Engineer: The target is an SRPBCC domain-containing protein from Roseobacteraceae: MTKPDFAMKIYIRCTQDALWDALSDPDSMAAYHFMCNSVQGEAVEGGTLTWLLPDGNPLLTQRPTSVVPKTRIEATFEPHFFGPDAPASRMAFLIEPQGDMCKLTIEHYDLAKGQDGVAEGWARMASSLKSWLETGTAMKSSM

The starting nanobody, numbered sequentially along its chain, is: EVQLVESGGGVVQPGGSLRLSCVASRIISIYSRMAWYRQTPGNQRDWLATIVGNILTGYADSVKGRFTVSRDNAKNTVYLQMNSLRPEDTALYYCRDEDRGYWGQGTLVTVSS

Backbone model:
């Protein structure tokens, strides 16, 4: 078992079902992601998720490798915003209900040199997700 | 077709700073992946930095912490702020629209006393 190259934990006042739906439903993903407005595909083992920017260009491809409903998603992470020949990495979401809140852990593995910029992306995604689930308002990048 | 024009190159002493600009001839998407590369004679162009949507950035290890990519979408311009310059940063610097494959003409940076 390797240690992640990056990890963060946040707490969201929401049900486990609501957090799971947000992390597994492409329409929800598009609603809260800070840059993308469309996600194509399915969050199932062997599936593919493609996160699209408003101009139709892909930002990120993920391929789920393990899905435990309501609890855990593991996927490859293939960003389109690093240099040429950048290798894929891996990520995981872990959901732990805690009373009227859920703890979301985000872990990232196999980051190559120059890919540590994913931390900013996760921070922004997590901030927008929390805002969306708790208030109905995402924190979209204005550009 | 989009033309990219770099500027801001010049001669600077070690430890100095320069800011490069890349202006596009037509409006490019604010979500376009814009990048900076550099090239020394006899070598391939080396990737330095990429920016998407004025938020997501990536840097080559050789310049991380010293170079910063940014963009001003209202001016249709991408910048490369270069600090703590070293003689090995001497090169021809190019911007590129990664989505469409367009290159600028390059701007020369020389770091020497």

Analyst: Every structure and binding outcome here comes from computational prediction, not measurement.

Engineer: What happens with binder substitutions G53->Y, N54->D and Y59->Q in CDR2, plus D99->E in CDR3? N54 rests against target M143, D99 hydrogen-bonds to target N57, and the other two only graze the target.

Analyst: Predicted binding is weaker, so the starting design remains the template. The variant has no reliable placement, leaving the cause unclear.

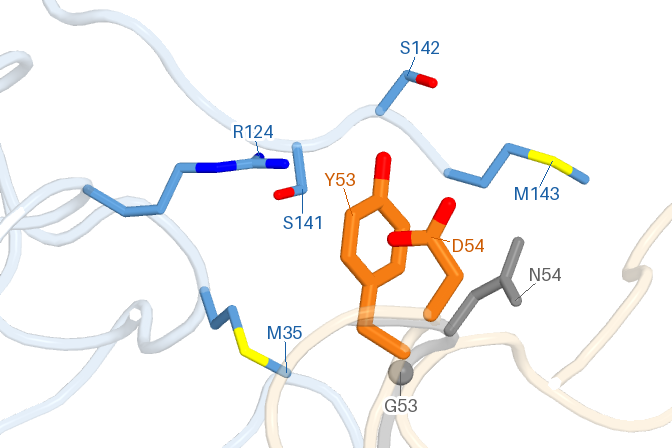
G53->Y and N54->D near target M35, R124 and M143, with old side chains gray, new ones orange and target residues blue. In every panel, a dashed line is a polar contact in that particular model; the discussion ignores those that don't recur across predictions.

Engineer: How about G53->R, L56->V, G58->L and Y59->F, all in CDR2? L56 lies against target F34, M35, L59 and F81, while the others make glancing contact.

Analyst: The modelled interaction gets much weaker, and no dependable pose emerges. Shrinking a hydrophobic contact or crowding the glycine sites could each be responsible.

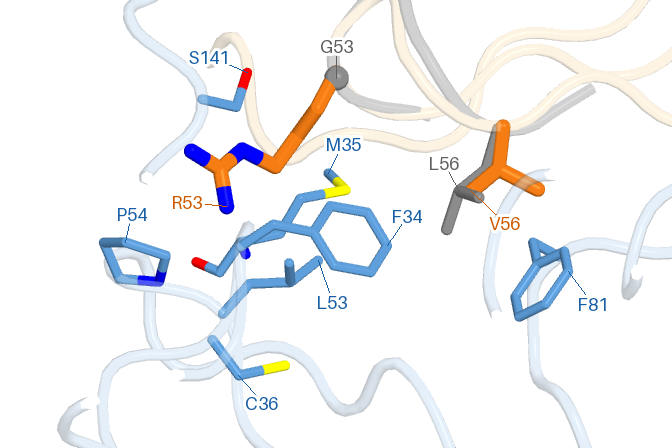
L56->V and G53->R, overlaid on the earlier design's pose, near target F34, M35 and F81.

Engineer: And N54->W, I55->S, L56->I and G58->K? Binder I55 touches target F34, M35 and R124, between the contacts of N54 and L56.

Analyst: These are predicted to impair binding. The pose is uncertain, so I can only suggest that serine gives up useful nonpolar surface.

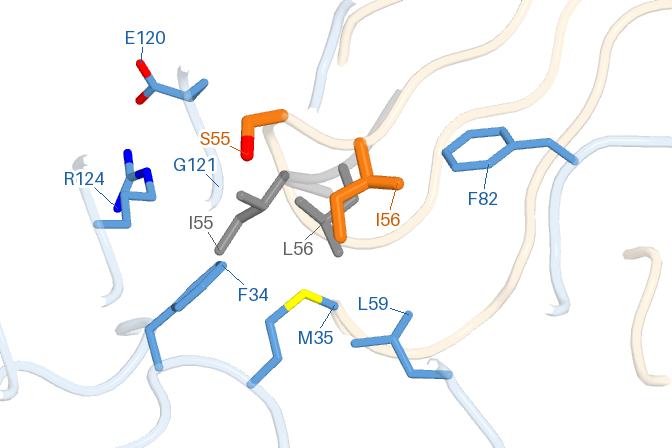
L56->I and I55->S near target F34, M35, L59 and R124.

Engineer: What about I30->P in CDR1 with V52->I in CDR2? I30 touches target M143, and V52 touches target F81.

Analyst: Predicted binding is stronger, and this variant becomes the template. P30 keeps the M143 contact, which binder Y31 now shares, and I52 reaches target L59 as well as F81. The extra carbon may fill a hydrophobic gap and proline may steady CDR1, but their effects can't be separated.

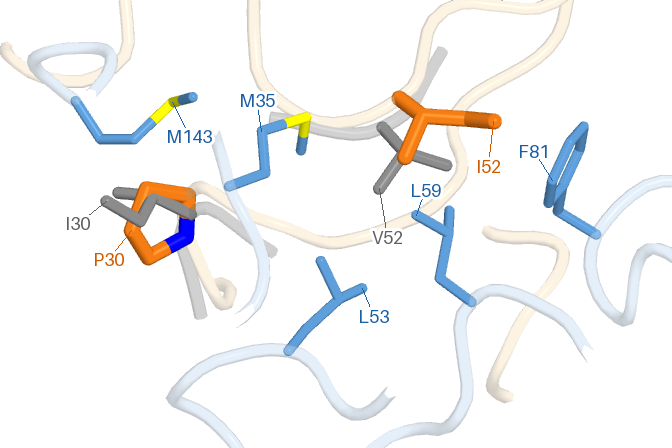
V52->I and I30->P near target L59, F81 and M143.

Engineer: What does L56->F do alone? In this template, L56 contacts target F34, M35 and L59.

Analyst: Predicted binding is essentially unchanged, and the template stays. The ring adds contact with target F81, and binder G58 forms a backbone-to-backbone hydrogen bond with that residue. An aromatic evidently fits, though these contacts bring no clear gain.

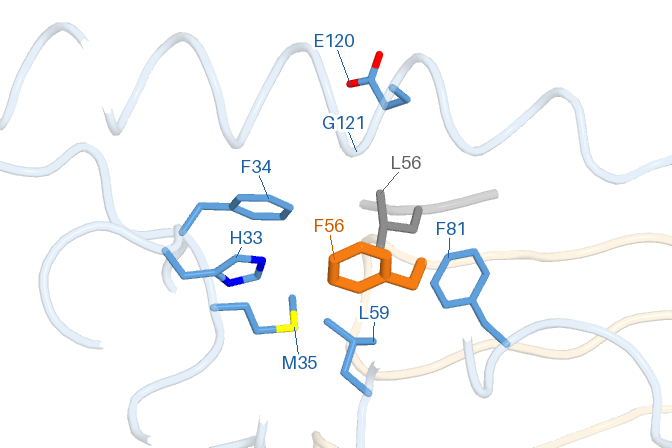
L56->F near target F34, M35, L59 and F81.

Engineer: Suppose L56->F comes with T57->I, E98->D and D99->N. Binder T57 and D99 now just brush target G117 and N57 respectively, and E98 in CDR3 has no lasting contact.

Analyst: The modelled interaction gets stronger, and all four carry forward. The F56 and G58 contacts recur, N99 hydrogen-bonds to target N57, and binder Y31 reaches target D55. I57 and D98 make little or no contact. Since F56 alone changed little, its companions probably matter, perhaps through a neutral amide suiting the surface near the acidic D55.

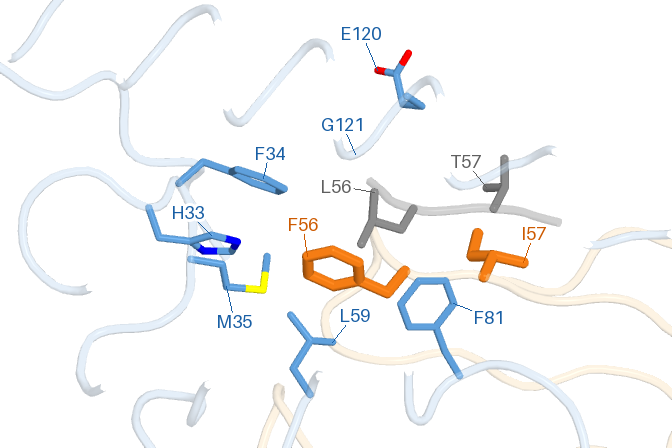
L56->F and T57->I, with target F34, M35, L59 and F81.

Engineer: What about Y31->V with I57->L? Y31 in CDR1 spans target M35, L53, P54, D55 and M143, while I57 skims target F81 and F82.

Analyst: Predicted binding is far weaker. V31 no longer reaches M143, and binder S29 loses its hydrogen bond to D55, although P30 and I55 each gain a contact. L57 stays peripheral, so the missing ring is the likelier cause.

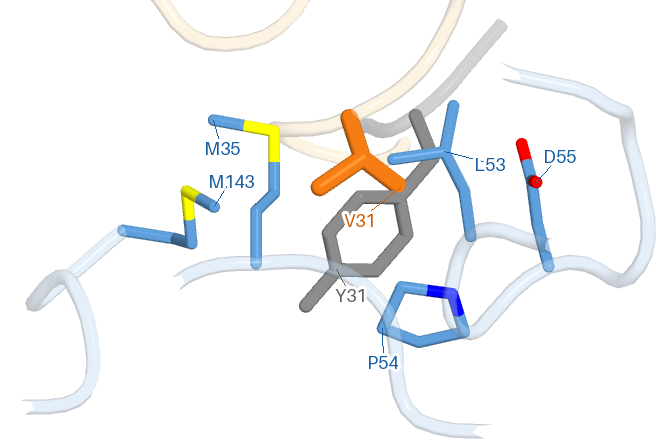
Y31->V near target M35, L53, P54, D55 and M143.

Engineer: And Y31->M alone, against that same patch?

Analyst: The modelled interaction gets much weaker. M31 misses target D55, binder I52 loses target L59, and the G58 backbone bond disappears. A flexible chain probably can't replace a broad, rigid ring that also helps seat CDR2.

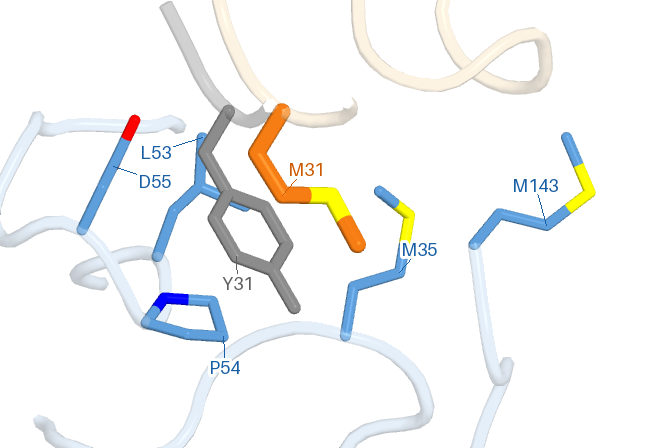
Y31->M near target M35, L53, P54, D55 and M143.

Engineer: What about T50->S in CDR2, where threonine touches target F81?

Analyst: Predicted binding holds about level, so the template keeps threonine. S50 only grazes F81 and binder I52 loses target L59, while P30 regains target M143. The methyl group seems dispensable.

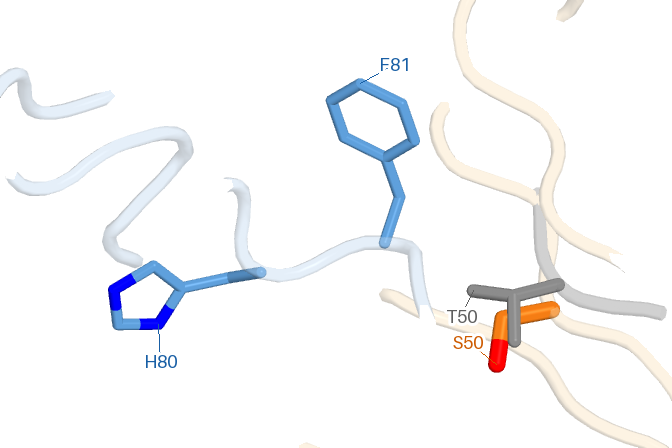
T50->S near target H80 and F81.

Engineer: How does Y31->L with I52->N fare? Y31 covers the patch around target P54, and I52 contacts target L59 and F81.

Analyst: The pair is predicted to impair binding severely, and its placement is unreliable. Losing the ring and putting an amide among hydrophobic residues are both plausible causes.

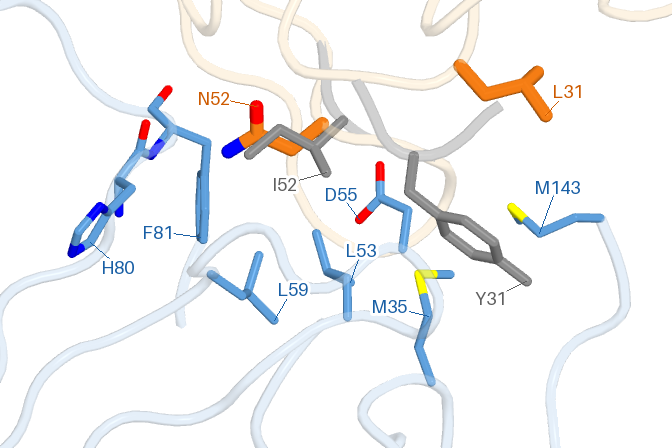
Y31->L and I52->N, overlaid on the earlier design's pose, near target M35, L53, L59 and F81.

Engineer: What about G53->S? The glycine makes only faint contact with target M35 and M143.

Analyst: Predicted binding is stronger, giving a new template. S53 settles against M35, although binder I52 loses target L59. A small side chain probably fills spare room. Tyrosine and arginine may have been too large here, but they came with other substitutions.

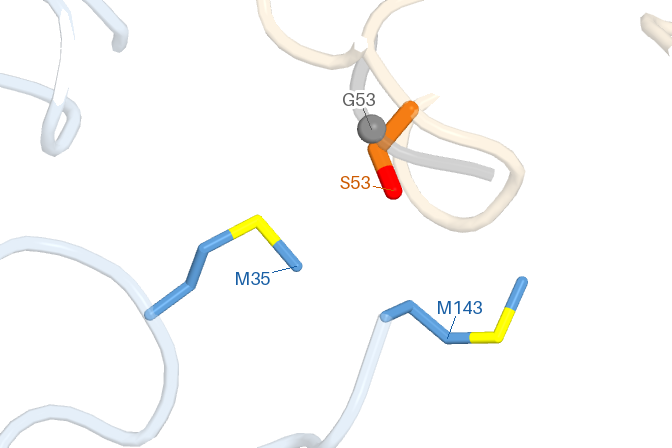
G53->S near target M35 and M143.

Engineer: And S32->A with R33->S in CDR1? S32 brushes target D55 and N57, and R33 leans on target H80.

Analyst: They are predicted to improve binding, and both join the template. A32 remains marginal and S33 hardly reaches H80, so the contacts don't explain the gain.

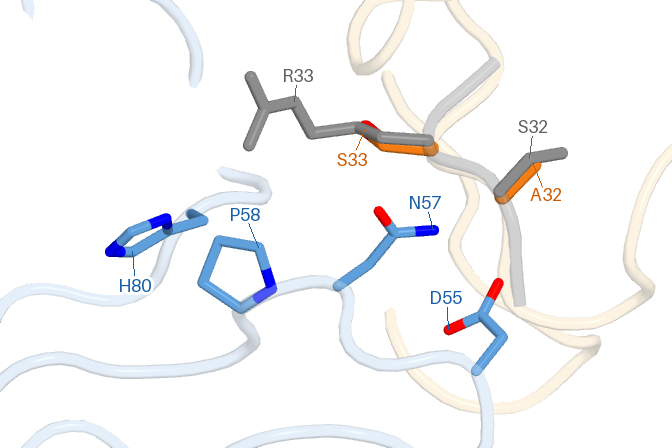
S32->A and R33->S near target D55, N57 and H80.

Engineer: What happens with A32->P and I52->F? A32 sits lightly by target D55 and N57, and I52 again contacts target L59 and F81.

Analyst: The modelled interaction gets far weaker. P32 makes no persistent contact, while F52 adds target M35 and L53. The binder moves, and despite gains at I55 and F56, its W47, T50 and S53 lose target F82, F81 and M35 respectively. The ring may be too bulky, or proline may distort CDR1.

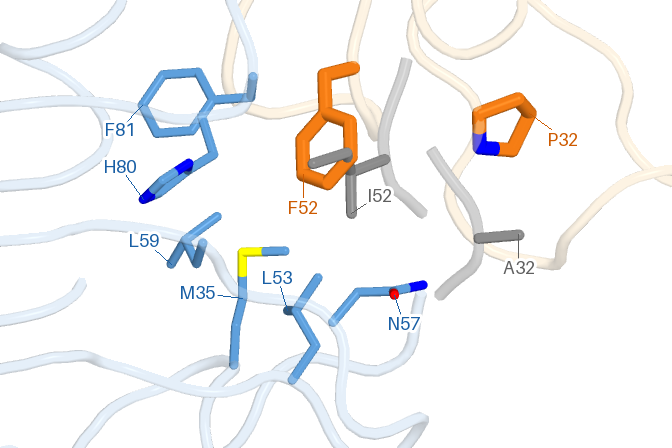
I52->F and A32->P near target M35, L53, L59 and F81.

Engineer: What about Y31->R, replacing the ring that lies across target M35, L53, P54, D55 and M143?

Analyst: Predicted binding is much weaker, with no trustworthy pose. Arginine could in principle pair with D55, but this largely nonpolar patch appears to need the ring.

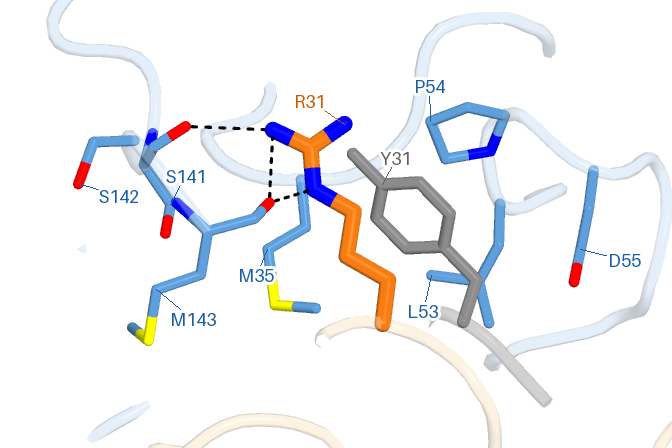
Y31->R near target M35, L53, P54, D55 and M143.

Engineer: And A32->E with N54->M? A32 is only loosely against target D55 and N57, and binder N54 now has no consistent partner.

Analyst: The modelled interaction gets stronger, so this is the new template. E32 hydrogen-bonds to N57, and M54 lies against target M143. One or both additions seem to outweigh placing E32 near the similarly charged D55.

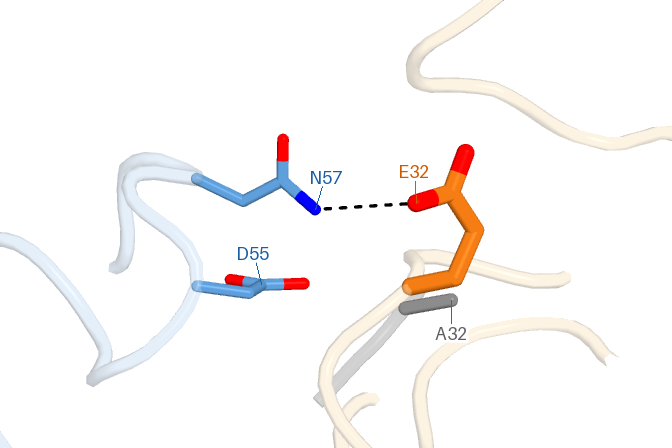
A32->E near target D55 and N57.

Engineer: What does S29->V do in CDR1? The serine touches target D55 and hydrogen-bonds to it.

Analyst: It is predicted to impair binding sharply. Valine has no hydroxyl and loses hold of the target. Binder Y31 also loses target M35, E32 its bond to target N57, and I52 its contact with target L59, suggesting that the serine anchors the loop.

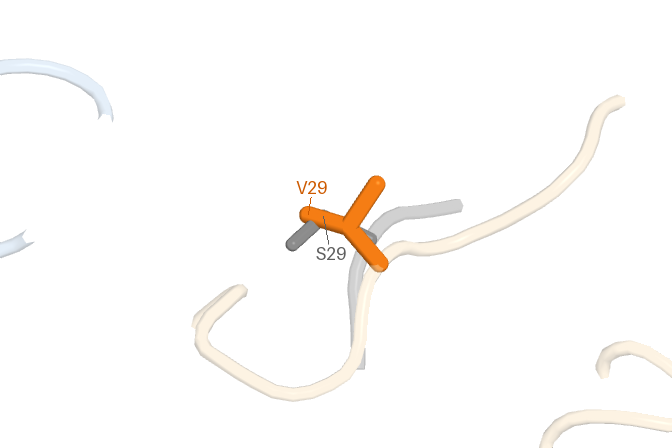
S29->V, with the old binder overlaid on the new pose.

Engineer: How about I55->T with G58->W? I55 contacts target M35 and R124, and G58 makes the backbone bond to target F81.

Analyst: Predicted binding is far weaker, and the variant can't be placed with confidence. Tryptophan may block the close backbone approach, or threonine may offer too little nonpolar surface.

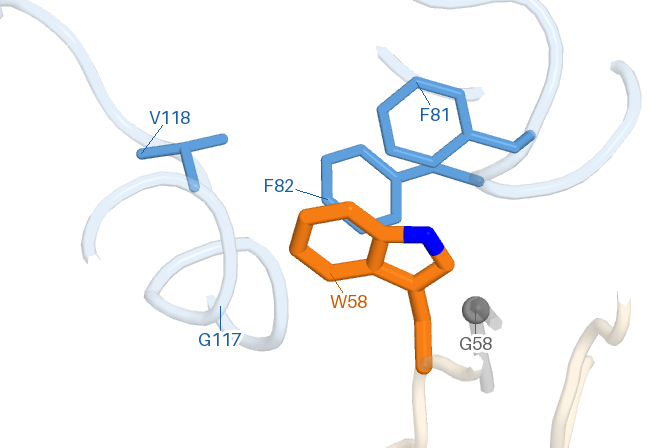
G58->W near target F81, F82, G117 and V118.

Engineer: What if S33->R, I52->V, F56->L and I57->T restore those starting residues? S33 and I57 graze the target, I52 touches its L59 and F81, and F56 touches those plus F34 and M35.

Analyst: The modelled interaction gets much weaker. R33 hydrogen-bonds to the target's H80 backbone and touches F81, but V52 loses L59 and L56 loses F34, while T57 stays peripheral. The G58 backbone bond goes, as do binder K64's contacts with target G114. Together, the template's residues apparently seat CDR2 better.

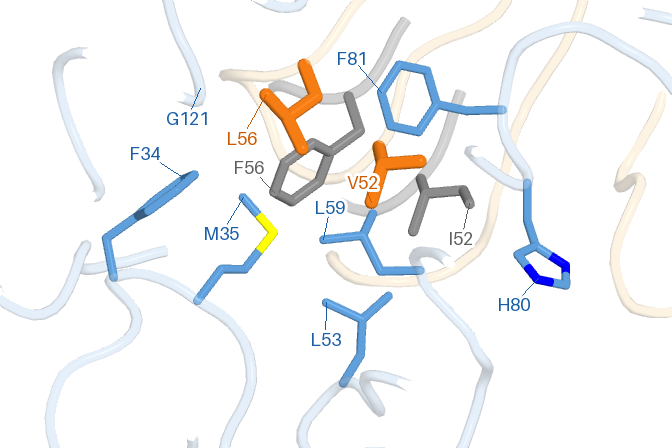
F56->L and I52->V near target F34, M35, L59 and F81.

Engineer: Which design comes out best overall?

Analyst: The template that added E32 and M54, whose interface is confidently modelled and whose predicted binding is far stronger than at the start: EVQLVESGGGVVQPGGSLRLSCVASRIISPYESMAWYRQTPGNQRDWLATIISMIFIGYADSVKGRFTVSRDNAKNTVYLQMNSLRPEDTALYYCRDDNRGYWGQGTLVTVSS

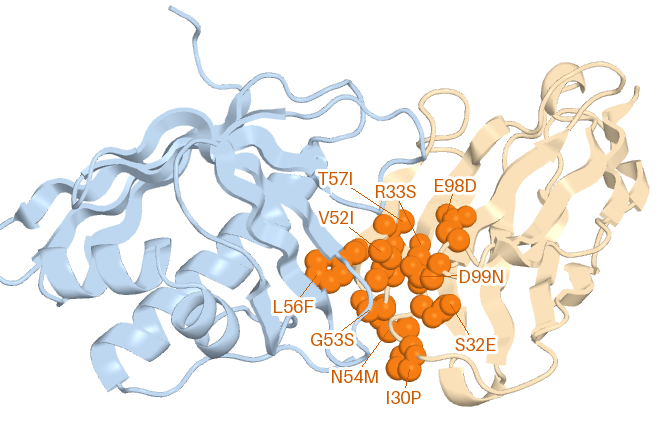
The final complex, with the target pale blue, the binder pale orange and side chains that differ from the start as orange spheres.

Engineer: So what does this target want from a binder?

Analyst: The predictions favor tyrosine at binder position 31, across target M35, L53, P54, D55 and M143, and a hydrogen-bonding serine at 29 for D55. In CDR2, they favor a small serine at 53 and hydrophobic I52, M54, I55 and F56 over the patch formed by target F34, M35, L59, F81 and M143. Glycine at 58 accompanies the backbone bond to F81, and E32 and N99 offer polar partners for target N57. The evidence for 32, 52, 54, 55, 58 and 99 comes only from combined substitutions.

In the binder's framework, W47 meets target F82, G83 and P84, while D61 and K64 form salt bridges with target K113 and D116, though none of these was varied. The predictions argue against removing the ring at 31 or the hydroxyl at 29. More tentatively, they disfavor bulk at 53 and 58, an aromatic at 52, and polar residues at 52 and 55.